Antibody Fv variants against the RNA-binding protein KhpA

The surface that the binder covered on KhpA, an RNA-binding protein from Lactobacillaceae, was mostly helical. It joined a stretch near the N-terminus to another from the latter half of the sequence, and it mixed aliphatic side chains with polar ones such as threonine and histidine.

Target sequence: MTSIDGLINKIISPLVDYPKDIEISHNESDRFMEYHLKLNEEDIGRIIGKHGHVIQTIRTIVYSVPVEGQKKARLIVDDGKQ

Starting Fv: VH: QVQLQESGPGLVKPSETLSLTCTVSGFSLSVNFLHWVRQAPGKGLEWLGVIFGEEFTNYNTPFTSRLTISVDTSKNQFSLKLSSVTAADTAVYYCARDDFEAIDHWGQGTLVTVSS VL: EIVLTQSPDFQSVTPKEKVTITCRASQSVGTRLHWYQQKPDQSPKLLIKHASELASGIPSRFSGSGSGTDFTLTINSLEAEDAATYYCQQFQQLPSTFGQGTKLEIK

Predicted complex (target, then binder):
Amino acid sequence: MTSIDGLINKIISPLVDYPKDIEISHNESDRFMEYHLKLNEEDIGRIIGKHGHVIQTIRTIVYSVPVEGQKKARLIVDDGKQ
Amino acid sequence: QVQLQESGPGLVKPSETLSLTCTVSGFSLSVNFLHWVRQAPGKGLEWLGVIFGEEFTNYNTPFTSRLTISVDTSKNQFSLKLSSVTAADTAVYYCARDDFEAIDHWGQGTLVTVSS
Amino acid sequence: EIVLTQSPDFQSVTPKEKVTITCRASQSVGTRLHWYQQKPDQSPKLLIKHASELASGIPSRFSGSGSGTDFTLTINSLEAEDAATYYCQQFQQLPSTFGQGTKLEIK
Repeated sequence: MTSIDGLINKIISPLVDYPKDIEISHNESDRFMEYHLKLNEEDIGRIIGKHGHVIQTIRTIVYSVPVEGQKKARLIVDDGKQ
Repeated sequence: QVQLQESGPGLVKPSETLSLTCTVSGFSLSVNFLHWVRQAPGKGLEWLGVIFGEEFTNYNTPFTSRLTISVDTSKNQFSLKLSSVTAADTAVYYCARDDFEAIDHWGQGTLVTVSS
Repeated sequence: EIVLTQSPDFQSVTPKEKVTITCRASQSVGTRLHWYQQKPDQSPKLLIKHASELASGIPSRFSGSGSGTDFTLTINSLEAEDAATYYCQQFQQLPSTFGQGTKLEIK
């Protein structure tokens, strides 16, 4: 079974220069299943700009995920700044 | 070059299962959205569902209990099965590819008539 | 489910005139709204993606605008070959939906 994390990786990996730095995880809070996407800092600006439509497609997939307890799924894109 | 071609029986009896296959070339089935869309005679386009990654599926609400979309990568095909058909399911059926931005390639469509 | 309502349903038009077609979404779709042209007995063809981006090979007389819930497709100088039915589609949310269509005919 392919996880949603795996599906996100399939979409984004061909579009980045540092695919090994992709971190995809999810955690559940009281109201949300949160999907976190972290990219190499060098990829962030290009992905947000040039591939912004693809990021929105990832949001469409994530938003469609059925979650137990009437929770909703959310995509959180980490821009890598600390 | 991206190409899609629908195939399957043009006539299906009521209560039976409508089964169609889309044969593709020029793109990978596993890294594109693969859509089915239909159009009843004289009517508008109706989105049926999508498959991505060979197993992620989403079906339009009226079809969730009757529709199955699946992929066979060894044959470069994806398929539609719609069970328990009635005359209301008579339509031209299109398969289509979406490159994560929009549906940019469509098959030529195949008419399926549901009749006794 | 997001409902897309197009206006008008049908329009008889004269060549060289400017034509506008609207699509209204029942809730915001941002800019993830696409336009397709379908000529008689043909498959649909992508015209405009993401509200305003012209698809490859589409003549510049076609343009799109809008965001959120209100969108417009414009044909600036209608040609005879533009007689077709036009559909908007959203893929902001699953299930994806189409508008009911707008048929343009030449007078």

Every structure here was a prediction, and every statement about binding was inferred from those models rather than measured. Binder residues carry the prefix H: for the heavy chain or L: for the light chain, and target residues have no prefix. Numbering runs sequentially along each chain shown and follows no antibody scheme. Each swap was made on the best design so far, called the incumbent, and judged against it.

Design 1. H:V31K replaced a CDR-H1 valine that had no consistent contact with the target. The design scored far above the starting Fv and became the incumbent. The lysine lay against target P14, H:E55 gained a salt bridge to target K10, and H:F100 reached L15 and V54. In exchange, H:F52 left target L7, and H:E55 lost its contact with M1 and its hydrogen bond to the T2 backbone. The long lysine stem probably reached surface that valine could not, though the wider rearrangement may have mattered as much.

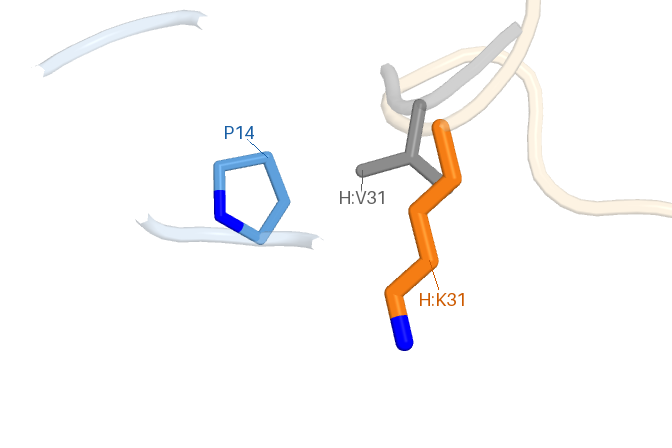
H:V31K beside target P14, with the old binder laid onto the new pose, the old side chain in gray, the new one in orange and the target in blue. In every panel, a dashed line is a polar contact in that particular model; only those that persist from model to model count as bonds in the text.

Design 2. In CDR-L3, L:L94V shortened a leucine that rested on target I61 and S64. The swap was expected to hurt binding and was dropped. Valine kept S64 but lost I61, and H:F100 came away from target I11. The shorter side chain seemed unable to span the distance to the nonpolar surface of I61.

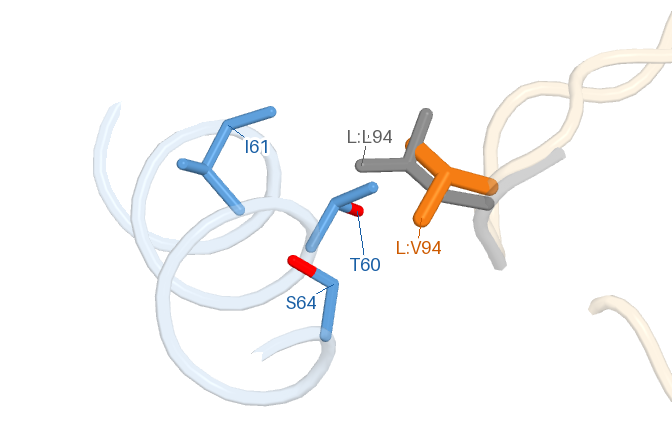
L:L94V with target T60, I61 and S64.

Design 3. H:F52L exchanged a CDR-H2 ring that touched target I11 for a smaller aliphatic group. This design was expected to be a stronger binder, and it took over as the incumbent. Leucine held the I11 contact, while H:K31 now lay against target L15 as well. The ring appeared unnecessary for covering I11, and removing its bulk may have let the neighboring CDR-H1 loop settle closer.

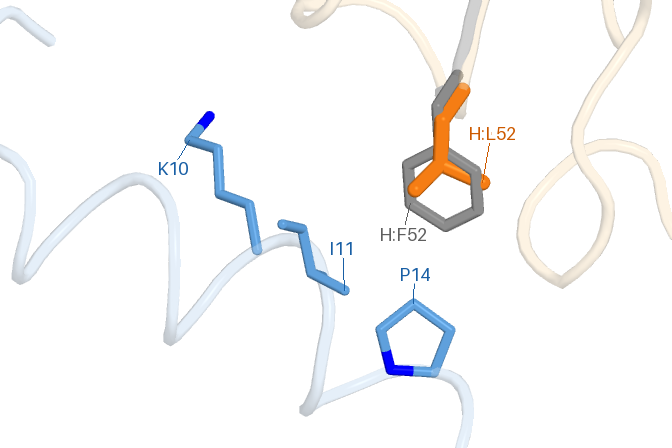
H:F52L near target K10, I11 and P14.

Design 4. L:L94I substituted an isomer for the leucine, which in this incumbent touched target T60, I61 and S64. The result scored below the incumbent, so leucine stayed. Isoleucine met the same residues, and the contacts did not explain the loss. Like valine, it branches next to the backbone, a shape that may have fitted this site less comfortably.

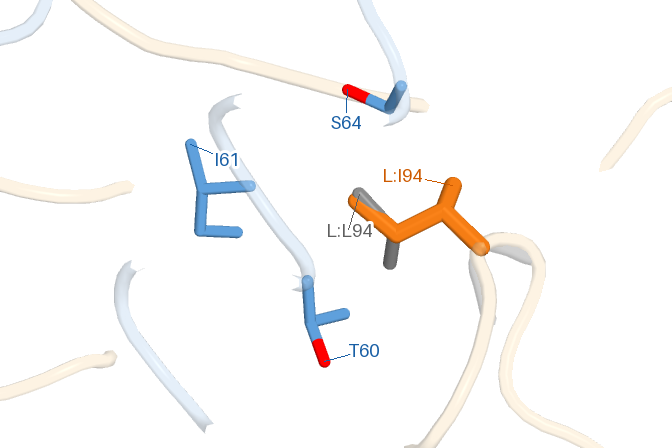
L:L94I alongside target T60, I61 and S64.

Design 5. H:F100L altered the CDR-H3 phenylalanine that lay across target I11, L15, V54, T57 and I58 and hydrogen-bonded to T57 through its backbone. A weaker binder was expected, and the swap was not kept. Leucine retained L15, V54 and the backbone bond but no longer packed against I11, T57 or I58. A broad ring probably filled this patch between the helical stretches more completely.

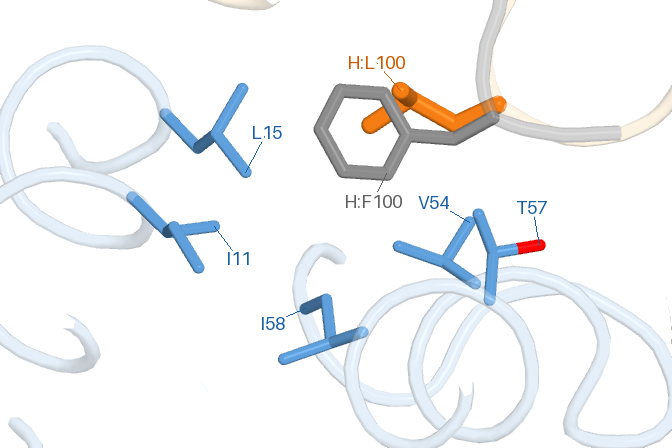
H:F100L among target I11, L15, V54, T57 and I58.

Design 6. L:E53A trimmed a CDR-L2 glutamate that leaned on target H53 and formed a hydrogen bond with it. The design scored below the incumbent and was set aside. Alanine made no lasting contact with the target. A carboxylate can accept a hydrogen bond from a histidine ring, and the methyl group presumably lacked both the reach and the polarity to stand in for it.

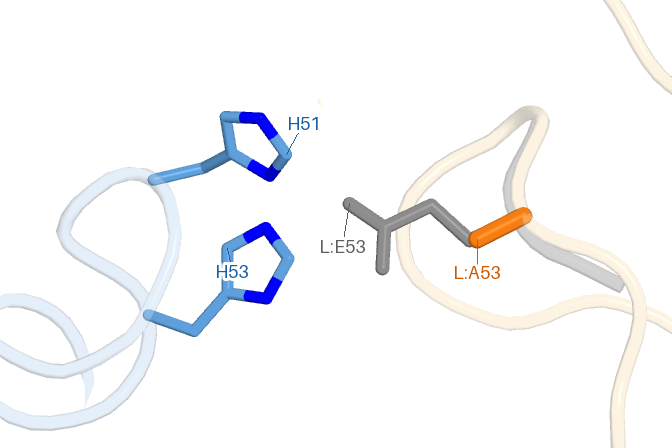
L:E53A near target H51 and H53.

Design 7. H:F33W enlarged a CDR-H1 ring that sat on target T57 and I61. This swap was expected to hurt binding badly, and the incumbent stood. Tryptophan touched the same residues, and H:K31 gained a hydrogen bond to the backbone of target P14, but H:F100 lost I11. The larger indole may have crowded the site and disturbed nearby packing, at a cost that the added hydrogen bond did not repay.

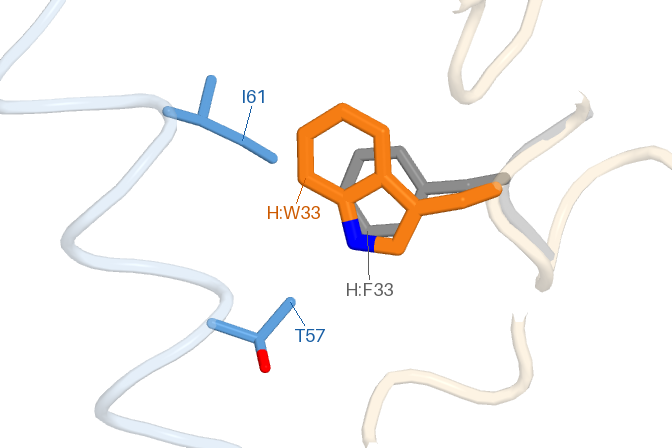
H:F33W with target T57 and I61.

Design 8. L:F91T changed a CDR-L3 phenylalanine that both packed against target T60 and bonded to it through the binder's backbone. The variant was expected to bind more weakly and was not carried forward. Threonine only grazed T60, and the hydrogen bond was gone. Since a side-chain change had removed a backbone interaction, the ring may have helped to position the loop.

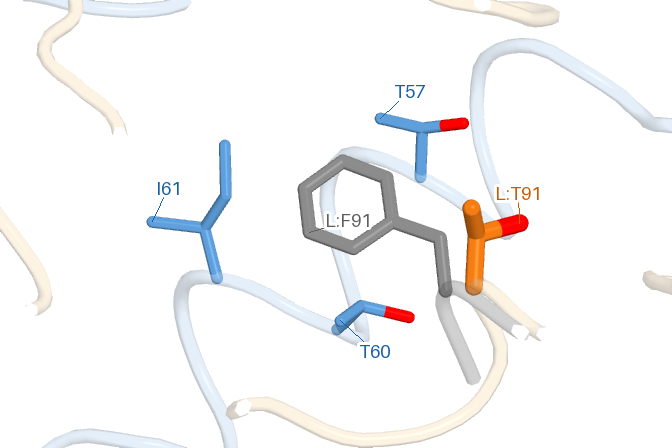
L:F91T beside target T57, T60 and I61.

Design 9. L:L94K put a charged residue in place of the leucine lying against target T60, I61 and S64. It scored far below the incumbent and was discarded. Lysine made only glancing contact with S64. Elsewhere, L:F91 lost its packing and its backbone hydrogen bond at target T60, and H:F100 lost I11. A charge is costly to shield from water, so the lysine probably avoided the partly nonpolar site and unsettled the loop around it.

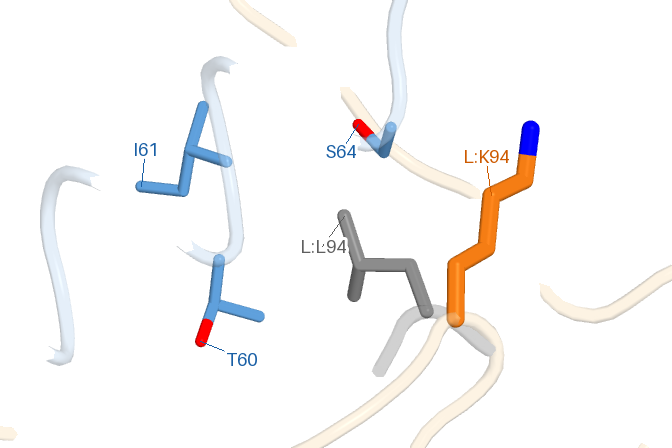
L:L94K near target T60, I61 and S64.

Design 10. H:F100S placed a small polar residue where the ring had covered target I11, L15, V54, T57 and I58. The swap was expected to hurt, and phenylalanine remained. Serine kept only V54 and the backbone hydrogen bond to T57, while H:K31 lost its contacts with target P14 and L15. As with leucine at this position, the backbone bond survived in a poorer design, which suggested that the ring's coverage had value of its own.

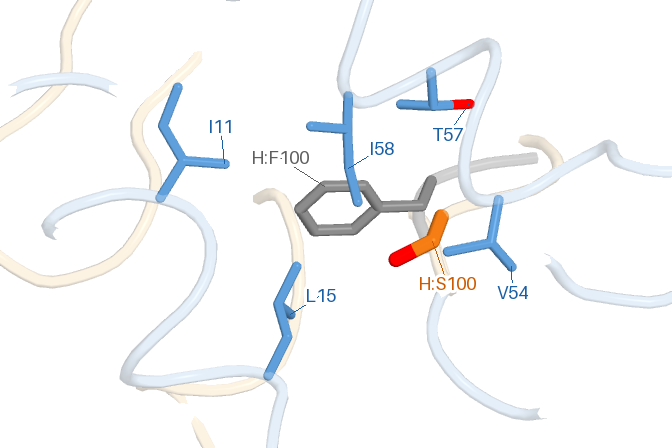
H:F100S with target I11, L15, V54, T57 and I58.

Design 11. L:F91M introduced a flexible nonpolar chain at the position that rested on target T60 and made a backbone hydrogen bond to it. The design scored below the incumbent, which was retained. Methionine preserved the hydrogen bond, unlike threonine, but also lost the packing. Together these variants suggested that the flat, rigid ring supplied a fit that nonpolar character alone did not.

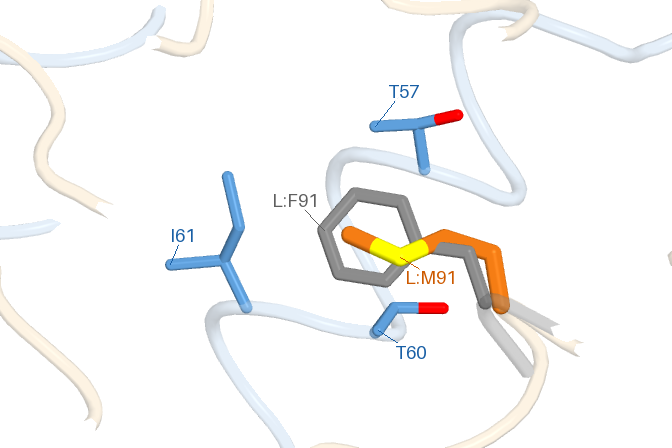
L:F91M alongside target T57, T60 and I61.

Design 12. H:K31Y replaced the lysine that ran along target P14 and L15. A much weaker binder was expected, so lysine was kept. Tyrosine still met P14 but not L15. That difference did not fully explain so large a drop, since lysine had scored well in design 1 without L15. Its flexibility or positive charge, which valine and tyrosine both lack, may have counted for more than simply touching the proline.

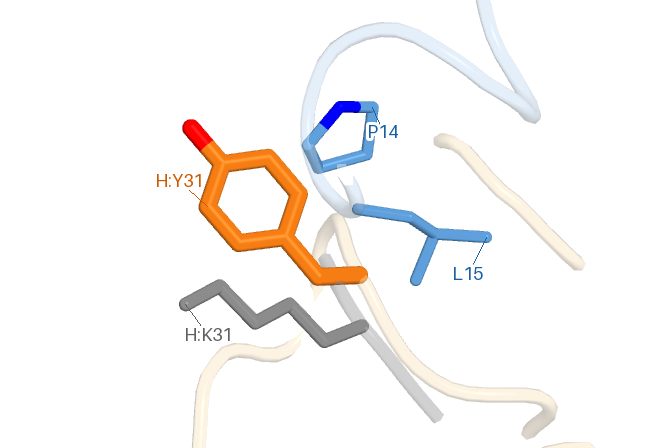
H:K31Y beside target P14 and L15.

Design 13. H:F100Y added a hydroxyl to the ring that contacted target I11, L15, V54, T57 and I58. The design scored about level with the incumbent and did not displace it. Tyrosine lost I11 but kept the other contacts, including the backbone bond to T57. Both aromatic residues packed against T57 and I58, whereas leucine and serine did not, so that side of the patch may have mattered more than I11.

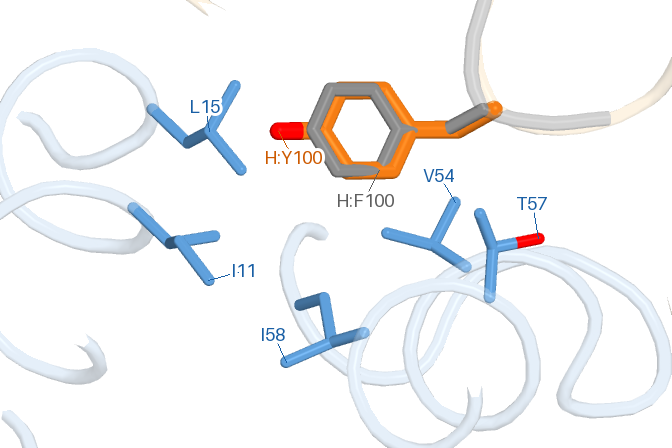
H:F100Y among target I11, L15, V54, T57 and I58.

Design 14. In CDR-L1, L:R32L removed an arginine that lay against target Q56 and T57 and hydrogen-bonded to T57 and T60. This was expected to hurt binding, and arginine stayed. Leucine touched only Q56, although L:F91 gained a contact with target T57. The loss probably came from the missing guanidinium group, which can donate hydrogen bonds to threonines as a leucine side chain cannot.

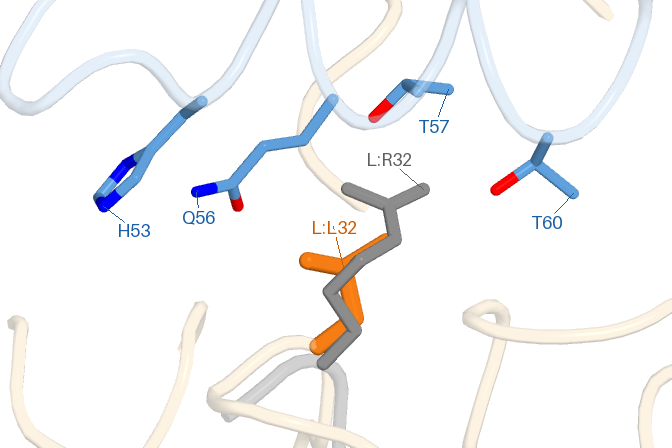
L:R32L near target H53, Q56, T57 and T60.

Design 15. L:E53R reversed the charge of the glutamate that touched and hydrogen-bonded to target H53. The result scored far below the incumbent and was dropped. Arginine kept both kinds of contact with H53 but brought its positive charge close to target K50. Repulsion was the likely cause, and it would explain why this swap cost more than alanine, which had only removed the glutamate's interactions.

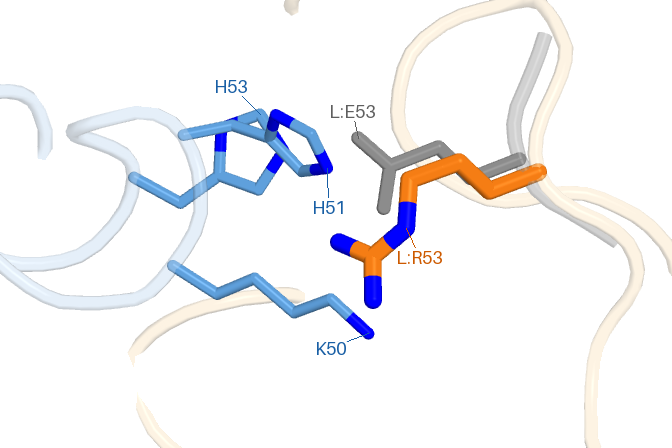
L:E53R with target K50, H51 and H53.

Design 16. H:F33L put a smaller side chain in place of the ring on target T57 and I61. The swap was expected to help binding, and this design became the incumbent. Leucine kept I61 and gave up T57, which L:F91 now touched. With leucine above phenylalanine and tryptophan far below it, the trend pointed to a tight space where less bulk let the neighboring residues fit better.

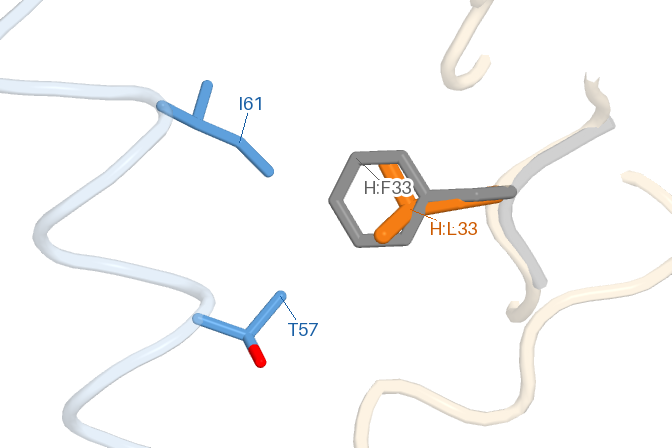
H:F33L beside target T57 and I61.

Design 17. H:S30I exchanged a CDR-H1 serine in contact with target P14 for a larger, nonpolar residue. Predicted binding was essentially unchanged, and the incumbent kept its serine. Isoleucine also touched P14 and found no new partner. The position probably lay at the rim of the interface, where extra nonpolar surface had little to cover.

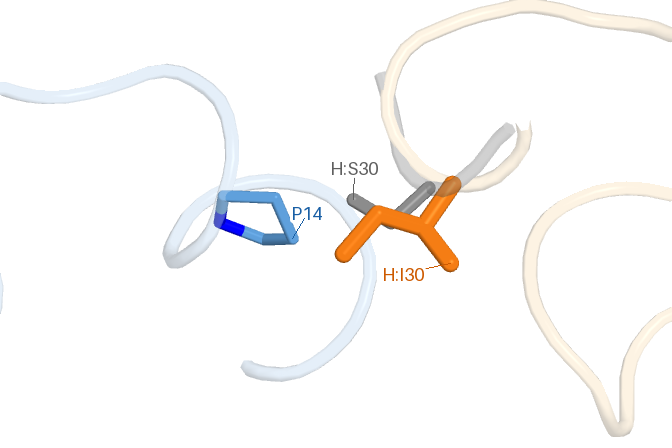
H:S30I next to target P14.

The best design overall was design 16, which carried H:V31K, H:F52L and H:F33L with the light chain unchanged. It scored far above the starting Fv, and its interface was predicted with confidence.

Final Fv: VH: QVQLQESGPGLVKPSETLSLTCTVSGFSLSKNLLHWVRQAPGKGLEWLGVILGEEFTNYNTPFTSRLTISVDTSKNQFSLKLSSVTAADTAVYYCARDDFEAIDHWGQGTLVTVSS VL: EIVLTQSPDFQSVTPKEKVTITCRASQSVGTRLHWYQQKPDQSPKLLIKHASELASGIPSRFSGSGSGTDFTLTINSLEAEDAATYYCQQFQQLPSTFGQGTKLEIK

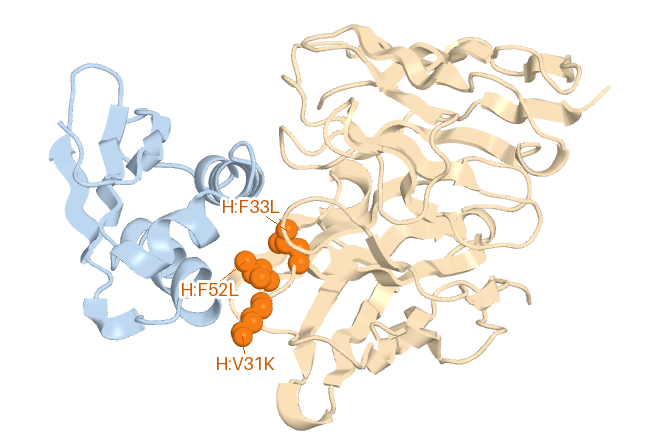
The whole final complex, with KhpA in pale blue, the binder in pale orange and the side chains that differ from the start as orange spheres.

On the heavy chain, the predictions favored an aromatic anchor with slimmer side chains around it. Phenylalanine or tyrosine at H:100 covered target L15, V54, T57 and I58, while leucine was preferred to phenylalanine at H:33, against I61, and at H:52, against I11. Lysine was the best residue tried at H:31, beside target P14 and L15, and H:30 accepted serine or isoleucine. The final model also placed H:E55 at target T2 and K10, H:F56 on L7 and I61, and H:E101 on H53, though none of these positions was varied.

On the light chain, the predictions favored polar partners for the target's polar residues, with arginine at L:32 for T57 and glutamate at L:53 for H53. Around target T60 and S64 they preferred phenylalanine at L:91 and leucine at L:94. They argued against extra bulk at H:33, valine or tyrosine at H:31, loss of the ring at H:100 or L:91, leucine at L:32, and branching next to the backbone at L:94. Positive charge depended on its place: it was favored at H:31 and L:32, but was expected to weaken binding greatly at L:94 and at L:53, near target K50.